# Designing a minibinder for retinoic acid receptor responder protein 2: a walk along the interface

## The target

Retinoic acid receptor responder protein 2, also called chemerin, is a secreted protein best known for attracting immune cells. The version used here came from the Osteoglossiformes, an order of fishes.

Target sequence: MNQSLMVLVVIAAFLAPSEGQDAYDQLSNMEKKGVDLALENLNSHSSTQYHFRFFRSLKKFSTESGFGAWFIYHNFYAKATTCTKGTEEPNAKWCTFRNDKPLIECAVCYKIHSDNILSEPKPYISCVRKPSLTEDVQKKREEHCNKMQYSVGTISLLGSTGRE

## The site and the starting binder

The site combined a strand (Tyr124 to Arg129), the segment after it (Pro131 to Glu135), a helix carrying Lys140, His144 and Lys147, and a second helix with Leu37, Asn41 and Leu42. It was mixed in character: greasy at Leu42, Ile125 and Val128, positive at Arg129 and Lys140, negative at Glu135 and Asp136.

The binder was an 83-residue minibinder.

Starting binder sequence: GLKSIEELSDEELYELAEDMERHISNGLMMNGEETAEVVAKIYKVAKSRGIEKKMEKVFKEIVKALAKQDPKAAQLLLSLMAQ

Predicted starting complex, target first:
Amino acid sequence: MNQSLMVLVVIAAFLAPSEGQDAYDQLSNMEKKGVDLALENLNSHSSTQYHFRFFRSLKKFSTESGFGAWFIYHNFYAKATTCTKGTEEPNAKWCTFRNDKPLIECAVCYKIHSDNILSEPKPYISCVRKPSLTEDVQKKREEHCNKMQYSVGTISLLGSTGRE
Amino acid sequence: GLKSIEELSDEELYELAEDMERHISNGLMMNGEETAEVVAKIYKVAKSRGIEKKMEKVFKEIVKALAKQDPKAAQLLLSLMAQ
Repeated sequence: MNQSLMVLVVIAAFLAPSEGQDAYDQLSNMEKKGVDLALENLNSHSSTQYHFRFFRSLKKFSTESGFGAWFIYHNFYAKATTCTKGTEEPNAKWCTFRNDKPLIECAVCYKIHSDNILSEPKPYISCVRKPSLTEDVQKKREEHCNKMQYSVGTISLLGSTGRE
Repeated sequence: GLKSIEELSDEELYELAEDMERHISNGLMMNGEETAEVVAKIYKVAKSRGIEKKMEKVFKEIVKALAKQDPKAAQLLLSLMAQ
């Protein structure tokens, strides 16, 4: 094998996007909170047989939304592991990713203050198997999260609801 | 690009319905009307293919979960499914 080709292959592999635990560890605390909420809901559902872990981000967006709160949008993959649902240490190294199950594509959006996800507006989570994701679903995700980004909170504070 | 719901295979359509049920049951999807519109489209495609009875269990679970979260949206969904 050509020496230059072997060096390029090693360099390219080393420059590949982070995945799994390494990618999760690079998330901000605010981003981790949303991923954790999505995965808890995915992994706790009665139909789930295998444990899912964060795999990698697709798109992230954040902006200040006033009063020290942040709006977070995060589109990411979760991937099934070799561990069953309810395993004691689901994030342990031995729960390796499997390649025989479809990726789960999640979109989350929420407002967060001091690393605590706000209950108002209600956090939004949409996780679907990647082969079943459609433009119809993606459009609804985007419409919802755009409305949330500009929401102003409770009606009693402003006397109205709206996009803001 | 992404497929439309009409372009999904029967298995993918069923899987999408299952994924929608999970989100409704978790109470983390907003706007019951928007949810009802997506589910109604899934149902109409299933009906046009003659598989809506095969998928009857997941549609019943969706209606039940939606009724718990947003009764008006569940009524909208049932109305759309009857059309």

Its N-terminal loop lay along target residues Pro131 to Gln138, its first helix followed the strand, and its second helix faced Lys140. The structures are modelled, and every effect on binding described below is the verdict of a calculation, not a laboratory measurement.

## N26E + Q75E

Asn26, at the end of the binder's first helix, packed against target Asn41. Gln75, in the last helix, had no steady target contact. Both became glutamate.

Predicted binding was weaker, and the starting design remained the baseline. Glu26 formed a salt bridge with target Arg129 and new contacts at Ser46, Ser47 and Thr48, but the binder shifted, and Leu8 and Glu12 lost their packing on the Pro131–Thr134 segment. The new negative charge may have been drawn to Arg129 at the expense of the original fit.

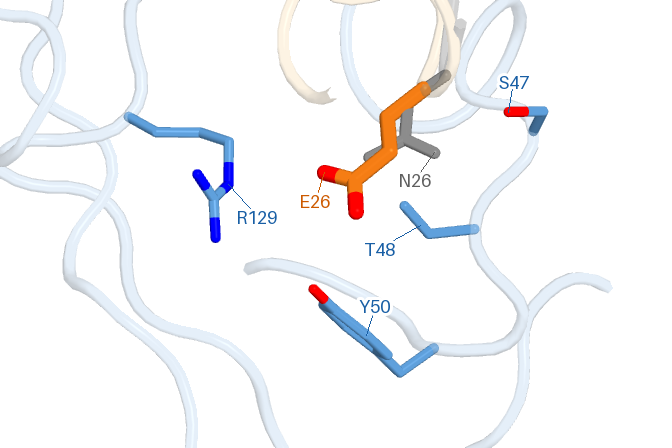
N26E is shown with target Ser47, Thr48, Tyr50 and Arg129, the old binder laid onto the new pose; the old side chain is gray, the new one orange and the target's residues blue. Only one of the repeated predictions is pictured each time, with dashes for its possible hydrogen bonds; some don't hold up in repeat predictions, and the text doesn't count them.

## D19K + M30F

Asp19, on the first helix, packed on target Val128, formed a salt bridge with Arg129 and hydrogen-bonded to that residue's backbone. Met30, in the loop after the helix, packed on target His144.

The predicted effect was strongly negative, so the baseline did not change. The model gave no reliable placement for this variant, leaving no new contacts to read. Lysine at position 19 would have set positive charge against Arg129, a likely source of repulsion.

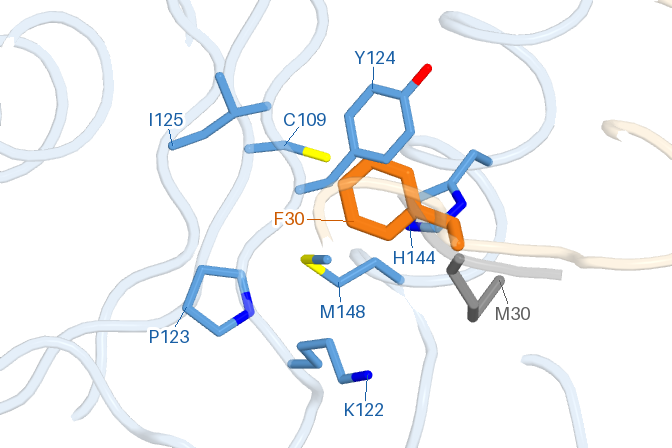
M30F is shown with target Lys122, Pro123, Tyr124, Ile125 and His144, the variant laid onto the earlier design's pose.

## L2M + L16F + E34R

Leu2, in the N-terminal loop, packed across target Leu133, Thr134, Glu135 and Gln138. Leu16, on the first helix, packed on Val137. Glu34, on the second helix, lay against Lys140, with the like charge of target Glu143 nearby.

This variant was expected to reduce affinity greatly and was set aside. Its binding pose could not be trusted. Arg34 would probably have met Lys140 with like charge, though the three mutations were never separated.

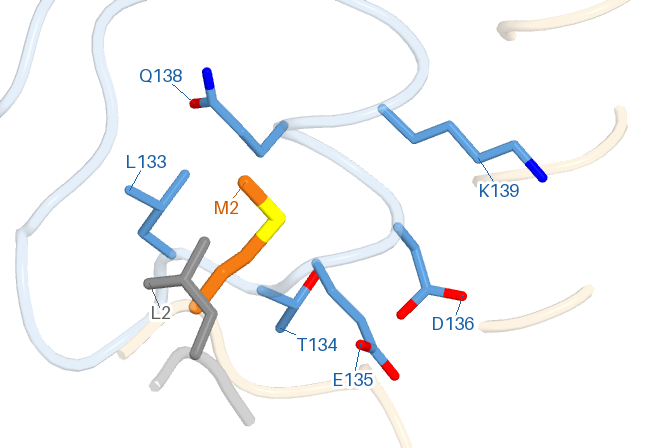
L2M is shown with target Leu133, Thr134, Glu135, Asp136 and Gln138, the variant laid onto the earlier design's pose.

## L28F + K41M

Leu28, in the loop between the first two helices, packed on target Ile125. Lys41, on the second helix, made a salt bridge with target Asp136.

Predicted binding was stronger, and both mutations entered the baseline. Phe28 reached Asn41 as well as Ile125, while Met41 packed on Asp136 without the salt bridge. Glu34 gained packing on His144; Val38 lost its packing on Lys140. The larger apolar surface of Phe28 may have helped, but the pair was tested only together.

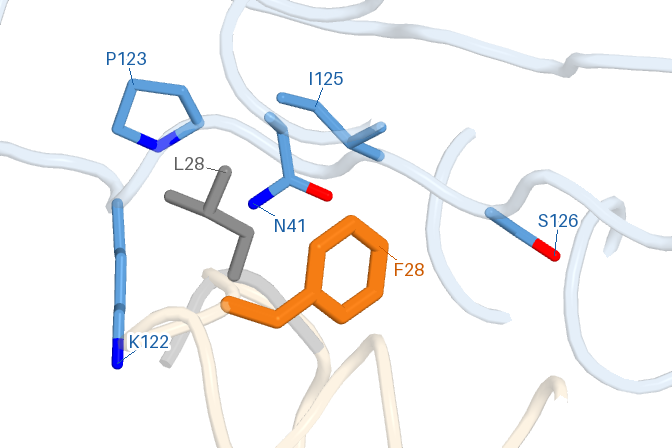
L28F is shown with target Asn41, Lys122, Pro123, Ile125 and Ser126.

## F28Y + M29S + E37K

The new Phe28 packed on target Asn41 and Ile125. Its neighbor Met29 covered Lys122 and Pro123, and Glu37, on the second helix, held Lys140 in a salt bridge.

Affinity was predicted to fall sharply; the baseline stood. The binder moved: Tyr28 now packed on Ile155 and Lys37 on Phe67, while Ser29 had no steady contact. Turning position 37 positive probably removed its attraction to Lys140.

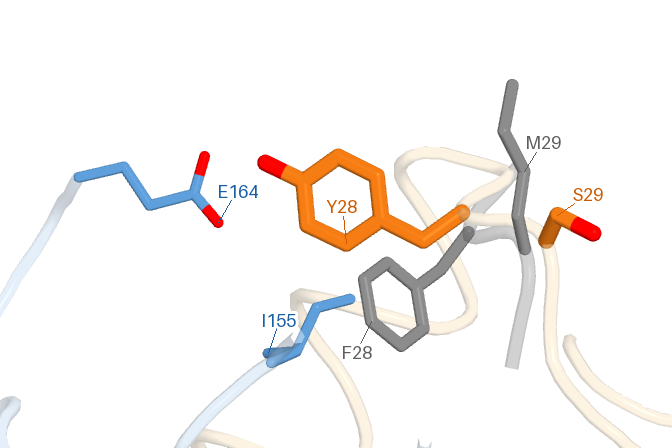
F28Y and M29S are shown with target Ile155 and Glu164, the old binder laid onto the new pose.

## L2V + D19Y + F28M

This variant altered three contact residues: Leu2 on the Leu133–Gln138 stretch, Asp19 at Val128 and Arg129, and Phe28 at Asn41 and Ile125.

A large loss of affinity was expected, and none of the mutations was kept. No dependable pose emerged. Tyrosine has no negative charge to pair with Arg129, which may explain part of the loss.

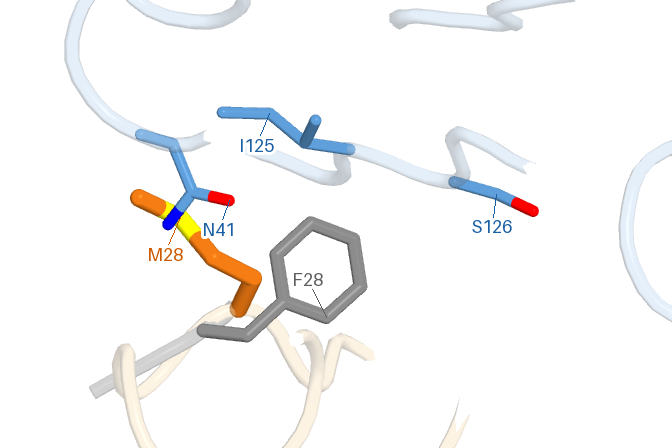
F28M is shown with target Asn41, Ile125 and Ser126, the variant laid onto the earlier design's pose.

## K3N + D19S + N26F

Lys3 shared a backbone–backbone hydrogen bond with target Glu135. Asp19 engaged Val128 and Arg129. Asn26, in the current baseline, packed on Asn41 and His45, and its side chain hydrogen-bonded to the backbone of Asn41.

The predicted effect was again strongly negative, and the baseline was retained. With the placement uncertain, the contacts could not settle the cause. Serine's lack of charge opposite Arg129 and phenylalanine's inability to replace the Asn26 side-chain hydrogen bond are both plausible contributors.

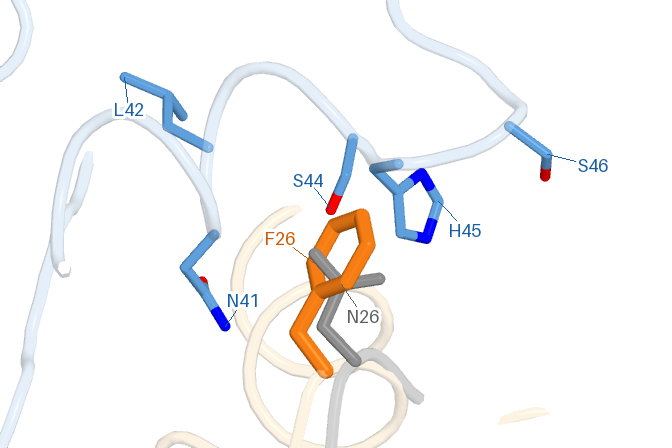
N26F is shown with target Asn41, Leu42, Ser44, His45 and Ser46, the variant laid onto the earlier design's pose.

## K3A + E15F + N26D

Lys3 and Asn26 changed again, this time alongside Glu15. That first-helix residue packed on target Arg129, paired with it in a salt bridge and hydrogen-bonded to it through its own backbone.

Predicted binding was far weaker, so the baseline carried on. Ala3 preserved the backbone hydrogen bond with Glu135, but Phe15 had no steady contact and Asp26 only grazed His45. Losing every Glu15 contact with Arg129 probably contributed.

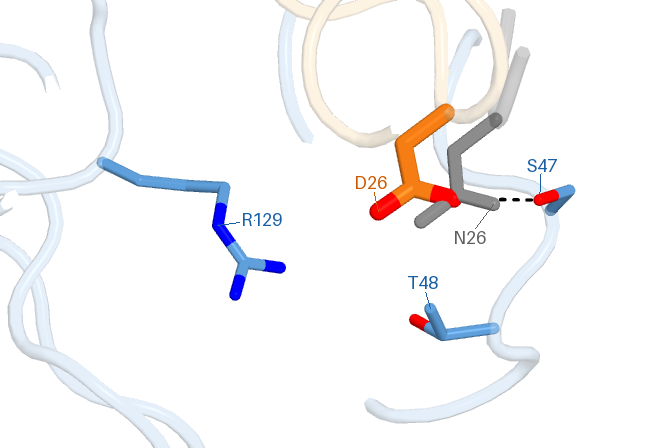
N26D is shown with target Ser47, Thr48 and Arg129, the old binder laid onto the new pose.

## L2F + E18W + D19I

Leu2 packed on target Leu133, Thr134, Glu135 and Gln138. On the first helix, Glu18 and Asp19 both formed salt bridges with Arg129.

The variant was predicted to bind much less well and was not adopted. Its modelled position was unreliable. Two negative partners of Arg129 had gone at once, a likely cost that neither tryptophan nor isoleucine could repay in charge.

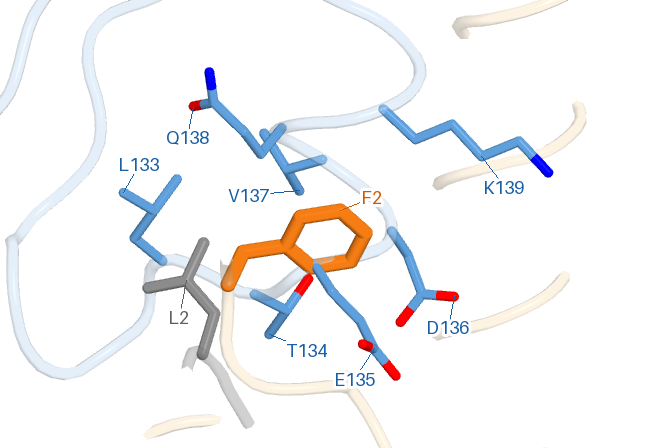
L2F is shown with target Leu133, Thr134, Glu135, Asp136 and Gln138, the variant laid onto the earlier design's pose.

## S4Q + D19F

Ser4, in the N-terminal loop, packed on target Glu135. Asp19 still combined packing on Val128 with its polar contacts to Arg129.

Affinity was expected to drop heavily, leaving the baseline as it was. The model again offered no trustworthy contacts. Phenylalanine is apolar and cannot form the salt bridge to Arg129, but S4Q may also have played a part.

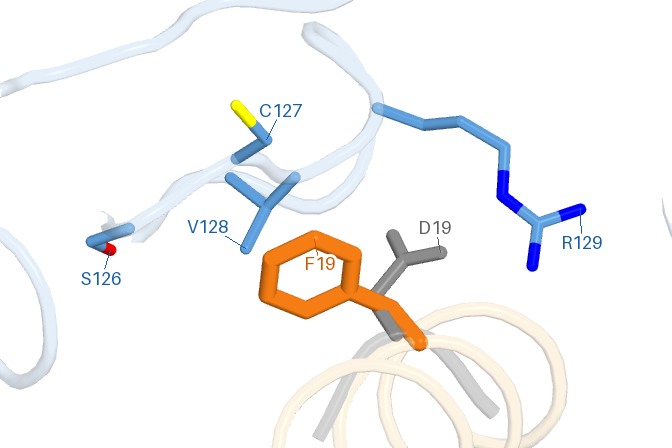
D19F is shown with target Ser126, Cys127, Val128 and Arg129, the variant laid onto the earlier design's pose.

## I5E + L16M + E37R

Ile5, in the N-terminal loop, packed on target Thr134 and Asp136 and made a backbone hydrogen bond to Asp136. Leu16 packed on Val128, Ser132 and Val137, and Glu37 paired with Lys140.

The predicted effect was severe and negative; the baseline was unchanged. No settled pose was available. Glu5 near Asp136 and Arg37 near Lys140 would both have placed like charges together, a reasonable but unproven explanation.

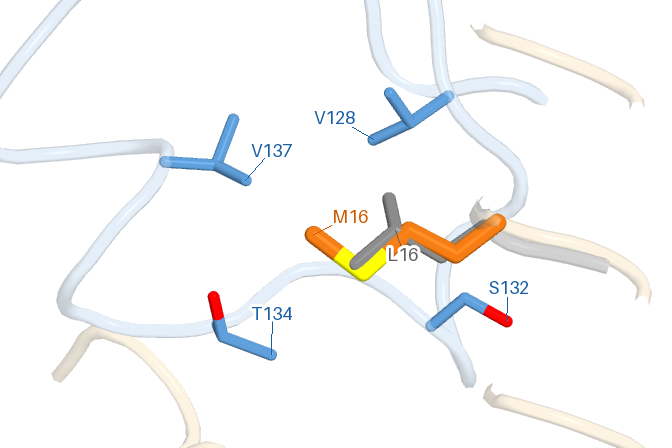
L16M is shown with target Val128, Ser132, Thr134 and Val137, the variant laid onto the earlier design's pose.

## L8F + E18I + E37N

Leu8, at the end of the N-terminal loop, packed on target Ser132 and Thr134. Glu18 held Arg129 and Glu37 held Lys140, each by a salt bridge.

Binding was predicted to weaken greatly, and the variant was dropped. Its placement was not credible enough to interpret. Removing two negative charges that faced positive target residues may have been costly.

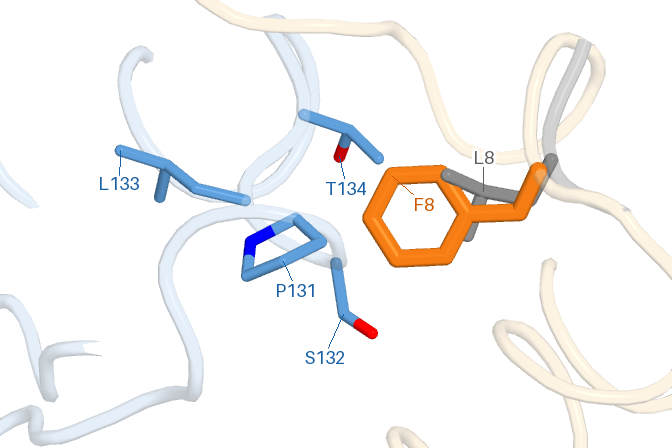
L8F is shown with target Pro131, Ser132, Leu133 and Thr134, the variant laid onto the earlier design's pose.

## E15I + S25N + M29D

Glu15 contacted target Arg129 through packing, a salt bridge and a backbone hydrogen bond. Ser25 lay at the edge of His45, and Met29 packed on Lys122 and Pro123.

This variant was expected to reduce affinity, so the baseline held. Ile15 packed on Arg129 and Ser132 but lost both the salt bridge and the hydrogen bond. Asn25 remained marginal, Asp29 made only light contact with Tyr124 and His144, and Glu21 lost its hydrogen bond to His45. The lost polar contacts probably outweighed Ile15's added packing.

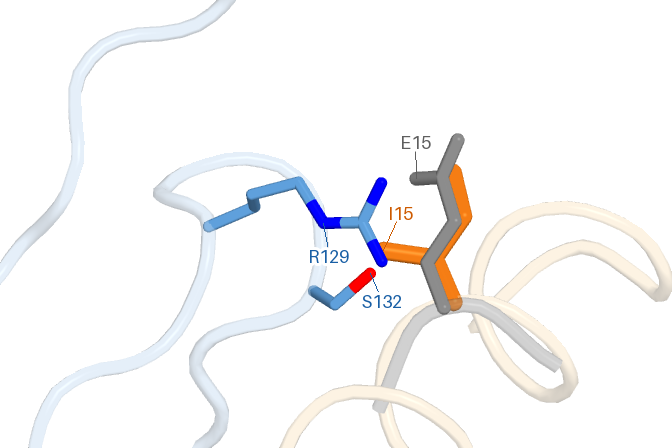
E15I is shown with target Arg129 and Ser132.

## E15N + R22M + H23N

All three residues sat on the first helix. Glu15 engaged target Arg129 as before. Arg22 packed on Leu42 and His45, and His23 on Ser126 and Cys127; both side chains hydrogen-bonded to the backbone of Cys127.

The variant was expected to enhance affinity, and all three mutations joined L28F and K41M in the baseline. Asn15 lost the salt bridge but kept its packing and backbone hydrogen bond. Met22 packed on Leu42, His45 and Cys127, while Asn23 retained the hydrogen bond to Cys127. Elsewhere, Phe28 gained a backbone–backbone hydrogen bond with Ile125, and Glu34 a salt bridge with Lys147. Apolar Met22 plausibly suited Leu42, but the gain belongs to the set.

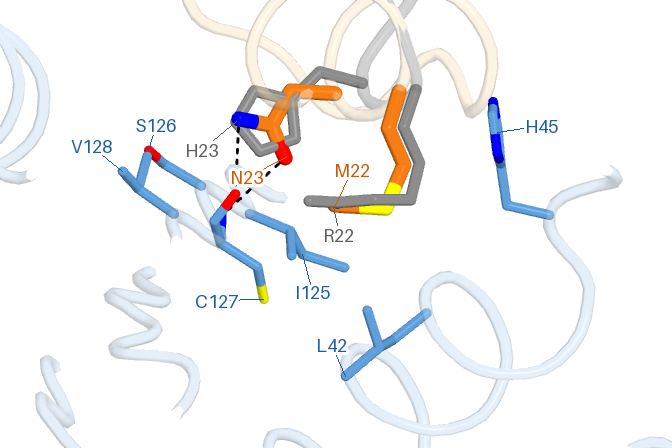
R22M and H23N are shown with target Leu42, His45, Ser126, Cys127 and Val128.

## E12M + V38K

Glu12, on the first helix, packed on target Pro131 and made a backbone hydrogen bond to Ser132. Val38, on the second helix, packed on Lys140.

Predicted binding was much weaker, and the baseline survived intact. Met12 and Lys38 kept the listed contacts of the residues they replaced, yet Ile5 lost its contacts with Asp136 and Leu16 its packing on Val128. Lys38 probably introduced repulsion beside Lys140.

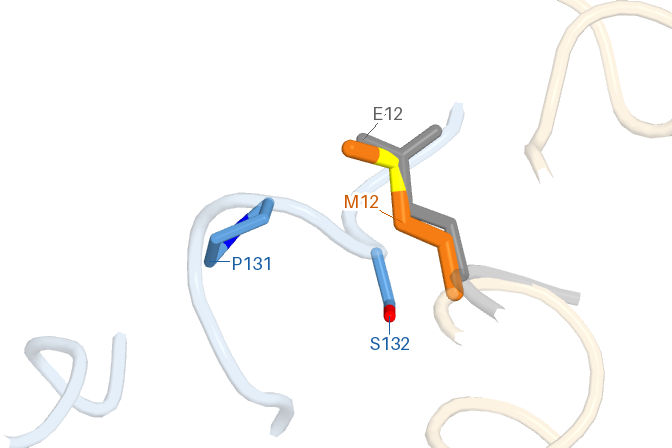
E12M is shown with target Pro131 and Ser132.

## G27N + E34D + E37F

Gly27, in the loop after the first helix, made a backbone hydrogen bond to target Lys122. On the second helix, Glu34 formed a salt bridge with Lys147 and Glu37 one with Lys140.

Little or no change in affinity was predicted, and the baseline was kept. Asn27 lost its contact and Phe37 only brushed Lys140, but Asp34 now formed a salt bridge with Lys140. That replacement charge pair may have offset some of the losses.

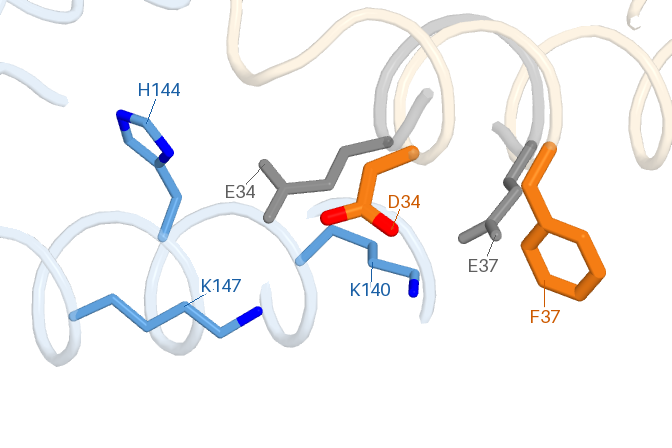
E34D and E37F are shown with target Lys140, His144 and Lys147.

## D19M + M41L

Asp19 packed on target Val128 and Arg129, with its salt bridge and side-chain hydrogen bond to Arg129 in place. Met41 packed on Asp136.

The predicted effect was strongly negative, and neither mutation was accepted. Met19 packed on Ile104, Cys127, Val128 and Arg129, but could not supply the lost charge. Leu41 scarcely met Asp136, and Met22 lost its packing on Cys127. More apolar contact evidently did not compensate, most likely because Arg129 lost a charged partner.

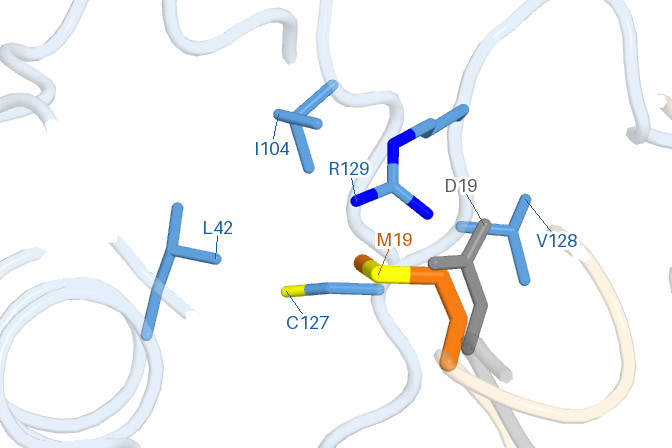
D19M is shown with target Leu42, Ile104, Cys127, Val128 and Arg129.

## The final design

The best design overall carried E15N, R22M, H23N, L28F and K41M. Its predicted binding was far stronger than that of the starting binder.

Final binder sequence: GLKSIEELSDEELYNLAEDMEMNISNGFMMNGEETAEVVAMIYKVAKSRGIEKKMEKVFKEIVKALAKQDPKAAQLLLSLMAQ

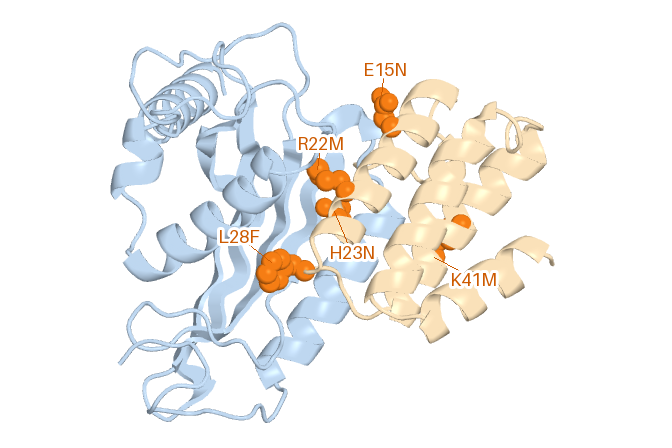
The whole final complex is shown with the target pale blue, the binder pale orange and the side chains that differ from the start as orange spheres.

## What this target wants from a binder

The predictions favored negative charge opposite target Arg129. Asp19 was the steadiest lesson: lysine, tyrosine, serine, isoleucine, phenylalanine and methionine all appeared there in much weaker variants, though always with other mutations. Glu18 seemed worth keeping for the same reason. Position 15 was more forgiving: asparagine succeeded within a set, retaining the backbone hydrogen bond that phenylalanine and isoleucine lost.

On the second helix, the predictions favored acidic residues at 34 and 37, facing Lys140 and Lys147, and an apolar residue at 38. Added positive charge at any of these positions accompanied a large predicted loss. Phenylalanine at 37 was tolerated once, alongside Asp34.

Apolar side chains appeared to suit positions 2, 5, 8 and 16 along the Val128–Gln138 region, phenylalanine suited 28 beside Ile125, and methionine suited 22 near Leu42 and 41 near Asp136. Asparagine was favored at 23 and 26, where glutamate, aspartate and phenylalanine at 26 all came with weaker predictions. Because most mutations were tested in groups, these are preferences to test singly, not settled rules.